Scientist: A binder at this site has to fit strands and loops where charged and polar side chains mingle with tyrosines and a valine. Any polar group it covers gives up water and needs a new partner.

The target is a KOW motif-containing protein from Bacillaceae, possibly a single domain of it: MSELEEDKLDIEIEDRIKVVDGEHKGEEGRIVNVYKNTSAIEFDNILTKDKSKYRTVIKHNNYKKID

The starting design is a 94-residue minibinder: GGAVIIRLNAPENGAKTAYFTFEIKKGTDLIVLVNTKKLKGELTVKVTIIDDNAKERTKTVKTTKKGTAEVRIKIKVESPYLVRVILTEKLLKN

Folding the sequences together gives this model.
Amino acid sequence: MSELEEDKLDIEIEDRIKVVDGEHKGEEGRIVNVYKNTSAIEFDNILTKDKSKYRTVIKHNNYKKID
Amino acid sequence: GGAVIIRLNAPENGAKTAYFTFEIKKGTDLIVLVNTKKLKGELTVKVTIIDDNAKERTKTVKTTKKGTAEVRIKIKVESPYLVRVILTEKLLKN
């Protein structure tokens, strides 16, 4: 066991979030993946042409967990 | 790894804009190929890459040529990234 990397983020896949800074400020969605510096977020109310929910990448500091 | 190739069709009559989103595992050359054999106007292909620092890179190609439109982007990151492709067709007036 060379390194034990503990996730310091209190977030996980499927957590509800609200964007608090940046382009999508005020939008809500769910976490679909967690990366080192960002998470992939799927928004509730932004749809693509094929009616799937829009996904983008948001820095951890630019969103907050919500209930 | 090698190049990631995404193959799409240009929007057909009646459709004006199509959105596509892809998650790519790590840095490779990205090639987006759009079939334009039935193109009747001007197609705009807008490809956006978003990396693990939420940095966006966008490359746009416009064409009226039937055949295939290509957008090639060199990827310089070793982390997952998101690709968004927006295809917009505008009918040209005579």

Colleague: All the structures and binding effects here come from computation rather than measurement. Each variant is compared with the template, meaning the best design so far.

Scientist: Does T17K weaken the interaction with the target?

Colleague: Yes, it is predicted to weaken it. T17, on the binder's second strand, rests against target K49, and with lysine there the binder has no reliable placement. Bringing two positive charges together is a plausible cause. The template keeps T17.

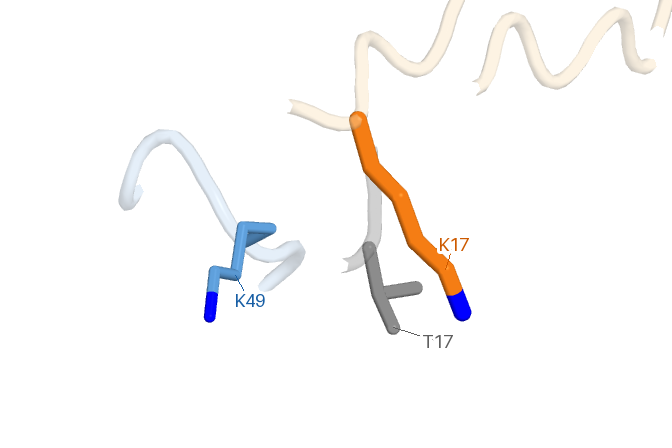
T17K is shown near target K49, with the old side chain gray, the new one orange and the target blue. Here and below, any dashes link polar atoms that lie close in one sampled model; the text counts only contacts that most of the models share.

Scientist: How does Y19R, further along that strand, alter the interaction?

Colleague: The predicted interaction is diminished. Binder Y19 lies against target T48, whereas the arginine variant settles into no clear position. It swaps a broad aromatic surface for a flexible, charged chain, which may fit this loop less well. Y19 stays.

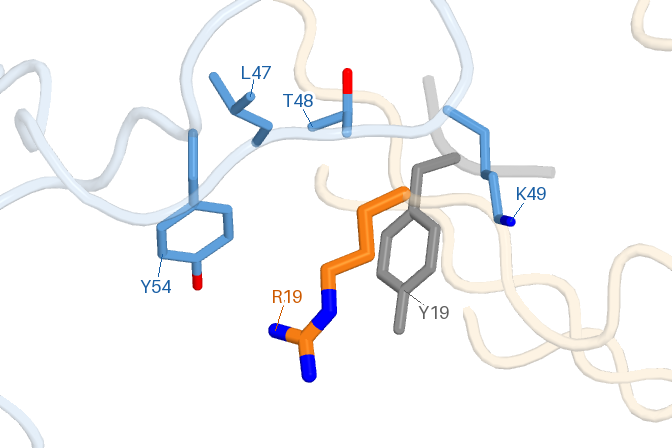
Y19R is shown with target L47, T48, K49 and Y54.

Scientist: Would I50D be preferred over the template for engaging the target?

Colleague: No, the template is expected to bind better. I50, on the binder's fourth strand, makes a hydrophobic contact with target V57. Aspartate leaves the binding geometry uncertain, probably because a carboxylate is costly to strip of water and valine offers it no hydrogen bond in return.

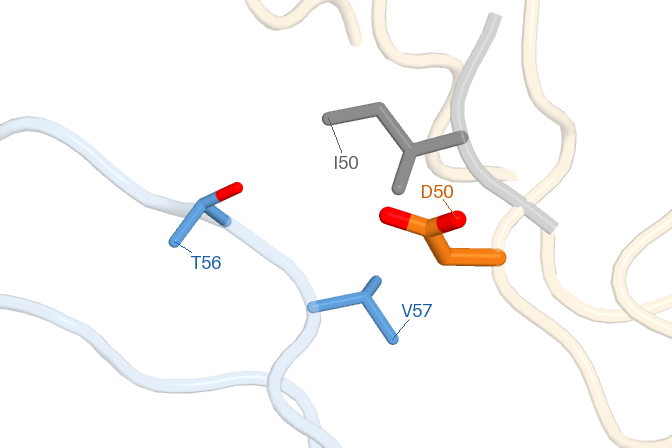
I50D is shown with target T56 and V57.

Scientist: Is E23V worth pursuing?

Colleague: Not for binding, which is computed to be about the same. Binder E23, on the second strand, hydrogen-bonds to target Y35, while valine instead sits against target N33 and Y35. The new packing may offset the lost bond, or the position may contribute little. The template keeps E23.

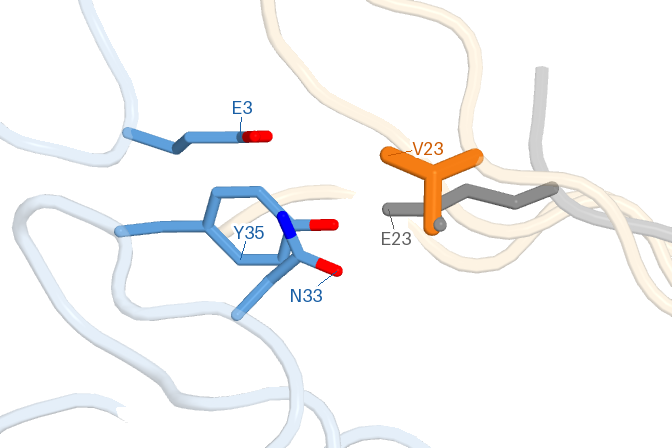
E23V is shown with target E3, N33 and Y35.

Scientist: Compared with the template, does Y19K improve binding?

Colleague: No, predicted binding declines. The tyrosine that meets target T48 is gone, and no dependable arrangement of the complex emerges. Since arginine also does worse, the cause could be the missing ring or the added positive charge near target K49. These variants cannot separate the two.

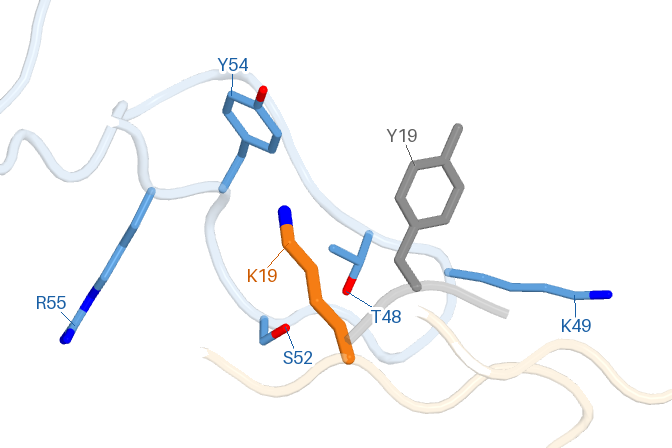
Y19K is shown with target T48, K49, S52, Y54 and R55.

Scientist: Does R84V weaken the interaction?

Colleague: Yes, the modelled interaction is weaker. R84, on the binder's seventh strand, lies against target Y54 and hydrogen-bonds to target Y54, T56 and the backbone of R55. The valine variant cannot be placed with confidence. Its short side chain donates no hydrogen bonds, which likely explains the loss. R84 stays.

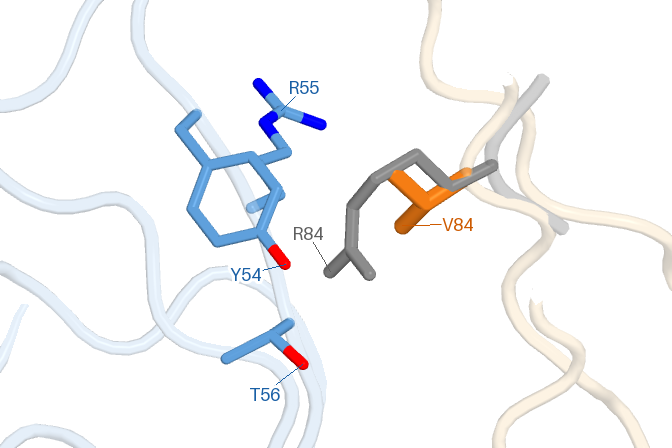
R84V is shown with target Y54, R55 and T56.

Scientist: What does N53Y do to the interaction?

Colleague: It enhances the predicted interaction. N53, in a binder loop, only grazes target N37, T38 and K59, while tyrosine packs against N37. The larger side chain seems to bridge a gap, and a flat ring can suit the flat amide of asparagine. N53Y is carried into the template.

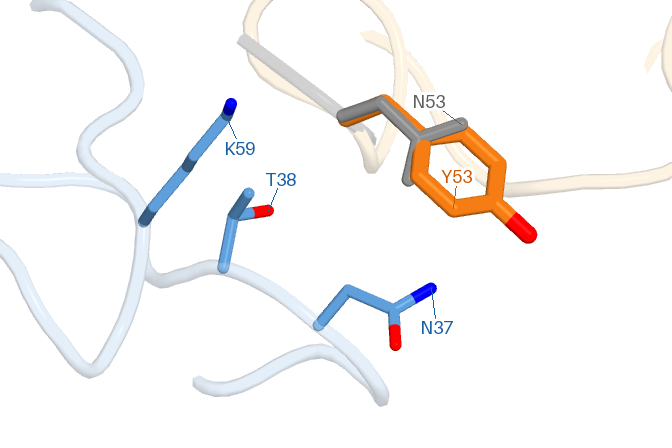
N53Y is shown with target N37, T38 and K59.

Scientist: Would L82Y be preferred over this new template?

Colleague: No, the template binds better in the prediction. L82, on the binder's seventh strand, nestles against target T56 and V57. With tyrosine, how the partners meet is unresolved. A rigid ring with a polar tip may be too bulky for a space that accommodates leucine.

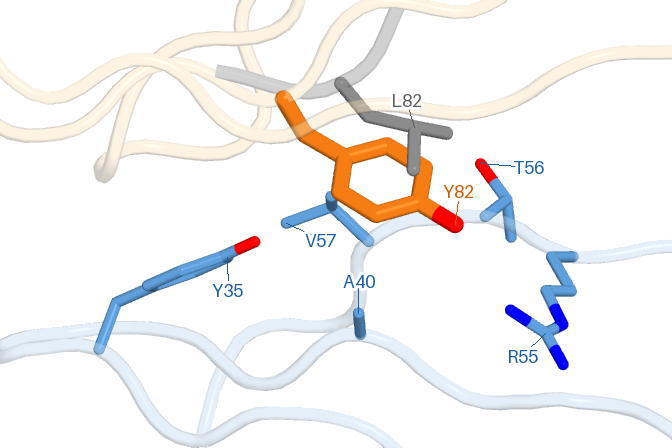
L82Y is shown with target Y35, A40, R55, T56 and V57.

Scientist: Is A18S worth pursuing for binding?

Colleague: No, expected binding is essentially unchanged. A18, on the binder's second strand, just brushes target D50, and so does serine. The added hydroxyl apparently finds no useful partner, and alanine stays.

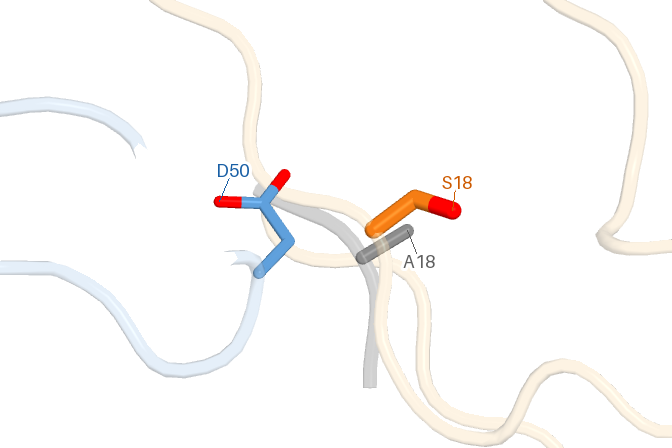
A18S is shown with target D50.

Scientist: Does I50R bind better than the template?

Colleague: No, predicted binding falls sharply. Isoleucine's contact with target V57 gives way to a complex with no well-defined arrangement. Both a negative and a positive side chain fare worse at binder position 50, suggesting that this patch tolerates charge poorly. Arginine's length may add crowding.

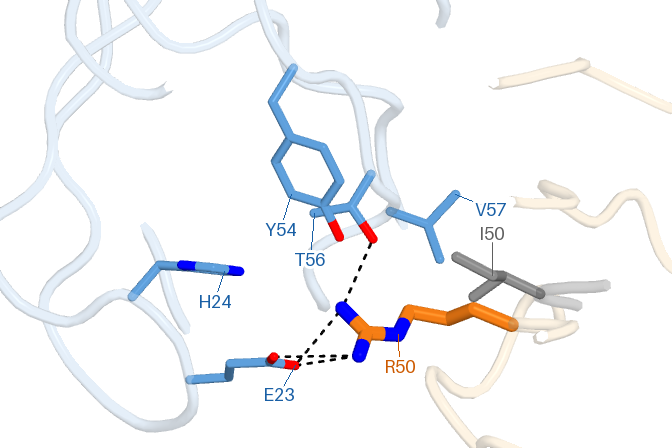
I50R is shown with target E23, H24, Y54, T56 and V57.

Scientist: Does I50F weaken the interaction?

Colleague: Yes, it is computed to be weaker. Phenylalanine is nonpolar, like the isoleucine that meets target V57, yet it yields no convincing fit. Hydrophobicity alone therefore seems insufficient, and isoleucine's compact, branched shape probably matters too. I50 remains.

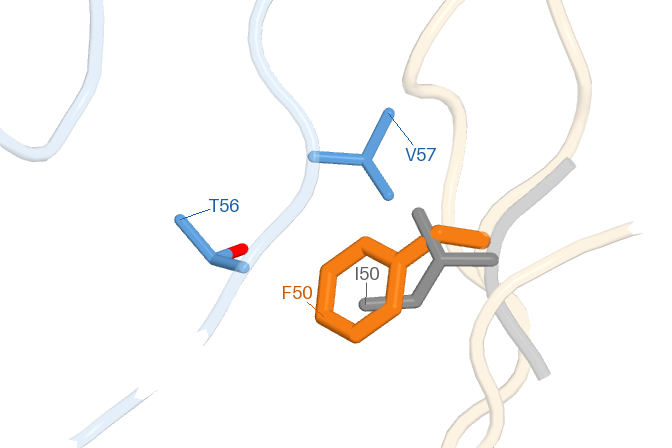
I50F is shown with target T56 and V57.

Scientist: How does A18M alter the interaction?

Colleague: It leaves the predicted interaction about the same, and is not adopted. Methionine, like alanine, only skims target D50. Side chains alternate faces along a strand, so this one may point away from the surface that binder T17 and Y19 meet. Binder Y53 also loses its packing against target N37 at no evident cost, so that contact may not fully explain the gain from N53Y.

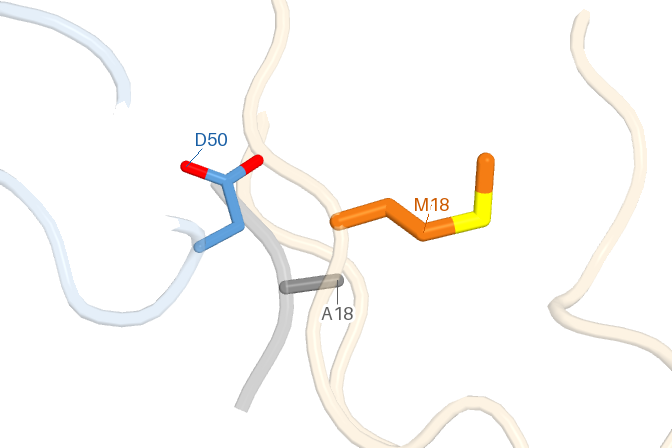
A18M is shown with target D50.

Scientist: Would R84Q be preferred for engaging the target?

Colleague: No, the template is predicted to bind better. Glutamine keeps the hydrogen bonds to target Y54 and the R55 backbone, but loses arginine's packing against Y54. Binder Y19 also loses contact with target D50. This suggests that the two bonds are not enough, and that arginine's long reach and flat, charged end contribute as well.

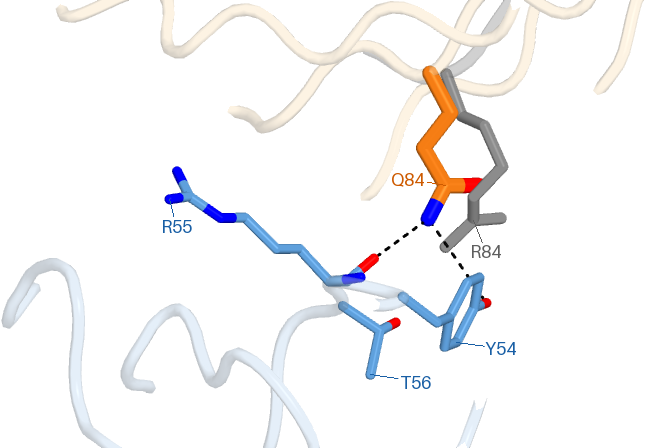
R84Q is shown with target Y54, R55 and T56.

Scientist: Is D52R worth pursuing?

Colleague: Yes, it is predicted to bind far better. D52, in the binder loop beside Y53, hydrogen-bonds to the backbone of target K36, N37 and T38 and to the side chains of the last two, while touching K36 and N37. Arginine gives up most of that network. It lies against target Y35 and has a backbone hydrogen bond to target T38.

The whole binder also shifts. Its A15 now meets target K49, and its T17 packs against and hydrogen-bonds to target T48. Its Y19 leaves target T48 and K49 and loses a backbone hydrogen bond to target D50. Arginine often pairs well with an aromatic ring, but the gain may owe as much to the repositioning. D52R joins N53Y in the template.

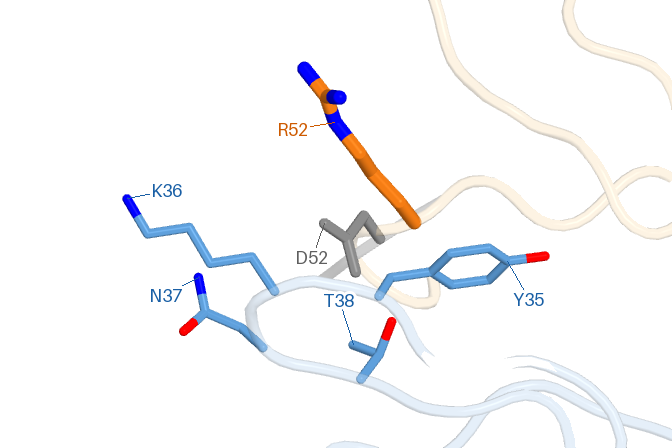
D52R is shown with target Y35, K36, N37 and T38.

Scientist: Against that template, does R84K improve binding?

Colleague: No, computed binding declines steeply. Lysine preserves the positive charge, the packing against target Y54 and the hydrogen bond to it, but loses the bond to the target's R55 backbone. Arginine's forked end can donate in several directions over a wider span, which may let it hold both partners. Glutamine and lysine each reproduce only part of its contacts, and R84 stays.

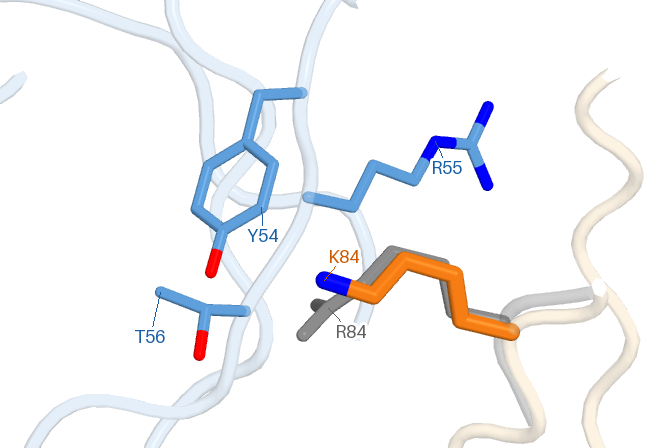
R84K is shown with target Y54, R55 and T56.

Scientist: Does L82G weaken the interaction?

Colleague: Yes, the prediction is far weaker. Binder L82 covers target R55, T56 and V57 in this template, and the glycine variant has no trustworthy bound position. Removing the side chain probably leaves a hole at the interface and may loosen the strand. With tyrosine also worse, the position appears to need intermediate bulk.

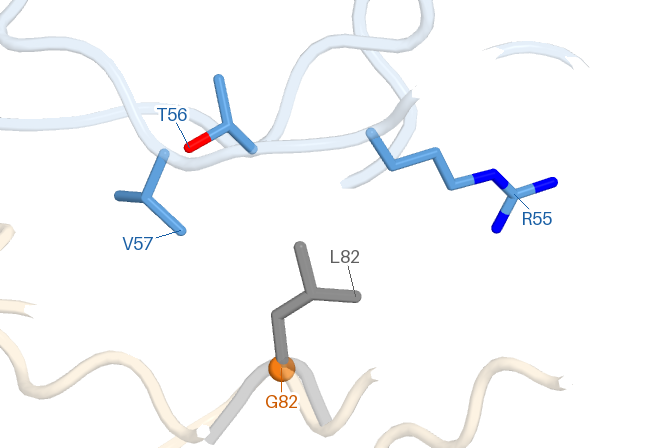
L82G is laid onto the earlier design's pose, with target R55, T56 and V57.

Scientist: Which design is best overall?

Colleague: The one carrying D52R/N53Y. It is predicted to bind far better than the starting design, with a confidently modelled interface.

Its sequence is: GGAVIIRLNAPENGAKTAYFTFEIKKGTDLIVLVNTKKLKGELTVKVTIIDRYAKERTKTVKTTKKGTAEVRIKIKVESPYLVRVILTEKLLKN

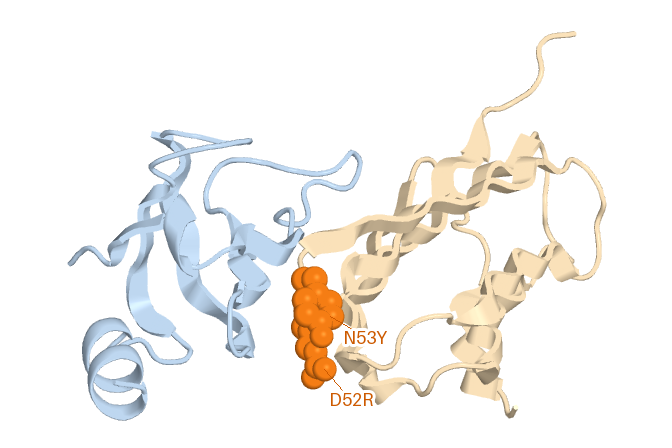
The whole final complex is shown with the target pale blue, the binder pale orange and the side chains that differ from the start as orange spheres.

Scientist: What does this target want from a binder?

Colleague: The predictions favor medium-sized aliphatic side chains, binder I50 and L82, over target T56 and V57. Beside them they favor arginine at binder position 84, which both packs against target Y54 and hydrogen-bonds to it and to the R55 backbone.

In the binder loop they favor arginine at 52, which joins binder P80 against target Y35. Tyrosine at 53 helps when introduced, although it has no clear contact in the final complex. On the second strand they favor T17, which ends up hydrogen-bonded to target T48 and D50, and Y19, which ends up against target Y54 and R55, bonded to the backbone of target K53 and R55.

Binder positions 18 and 23 tolerate the mutations tried, without gain. The predictions argue against positive side chains at 17 or 19, charge or an aromatic ring at 50, much more or much less bulk at 82, and replacing R84, even with lysine.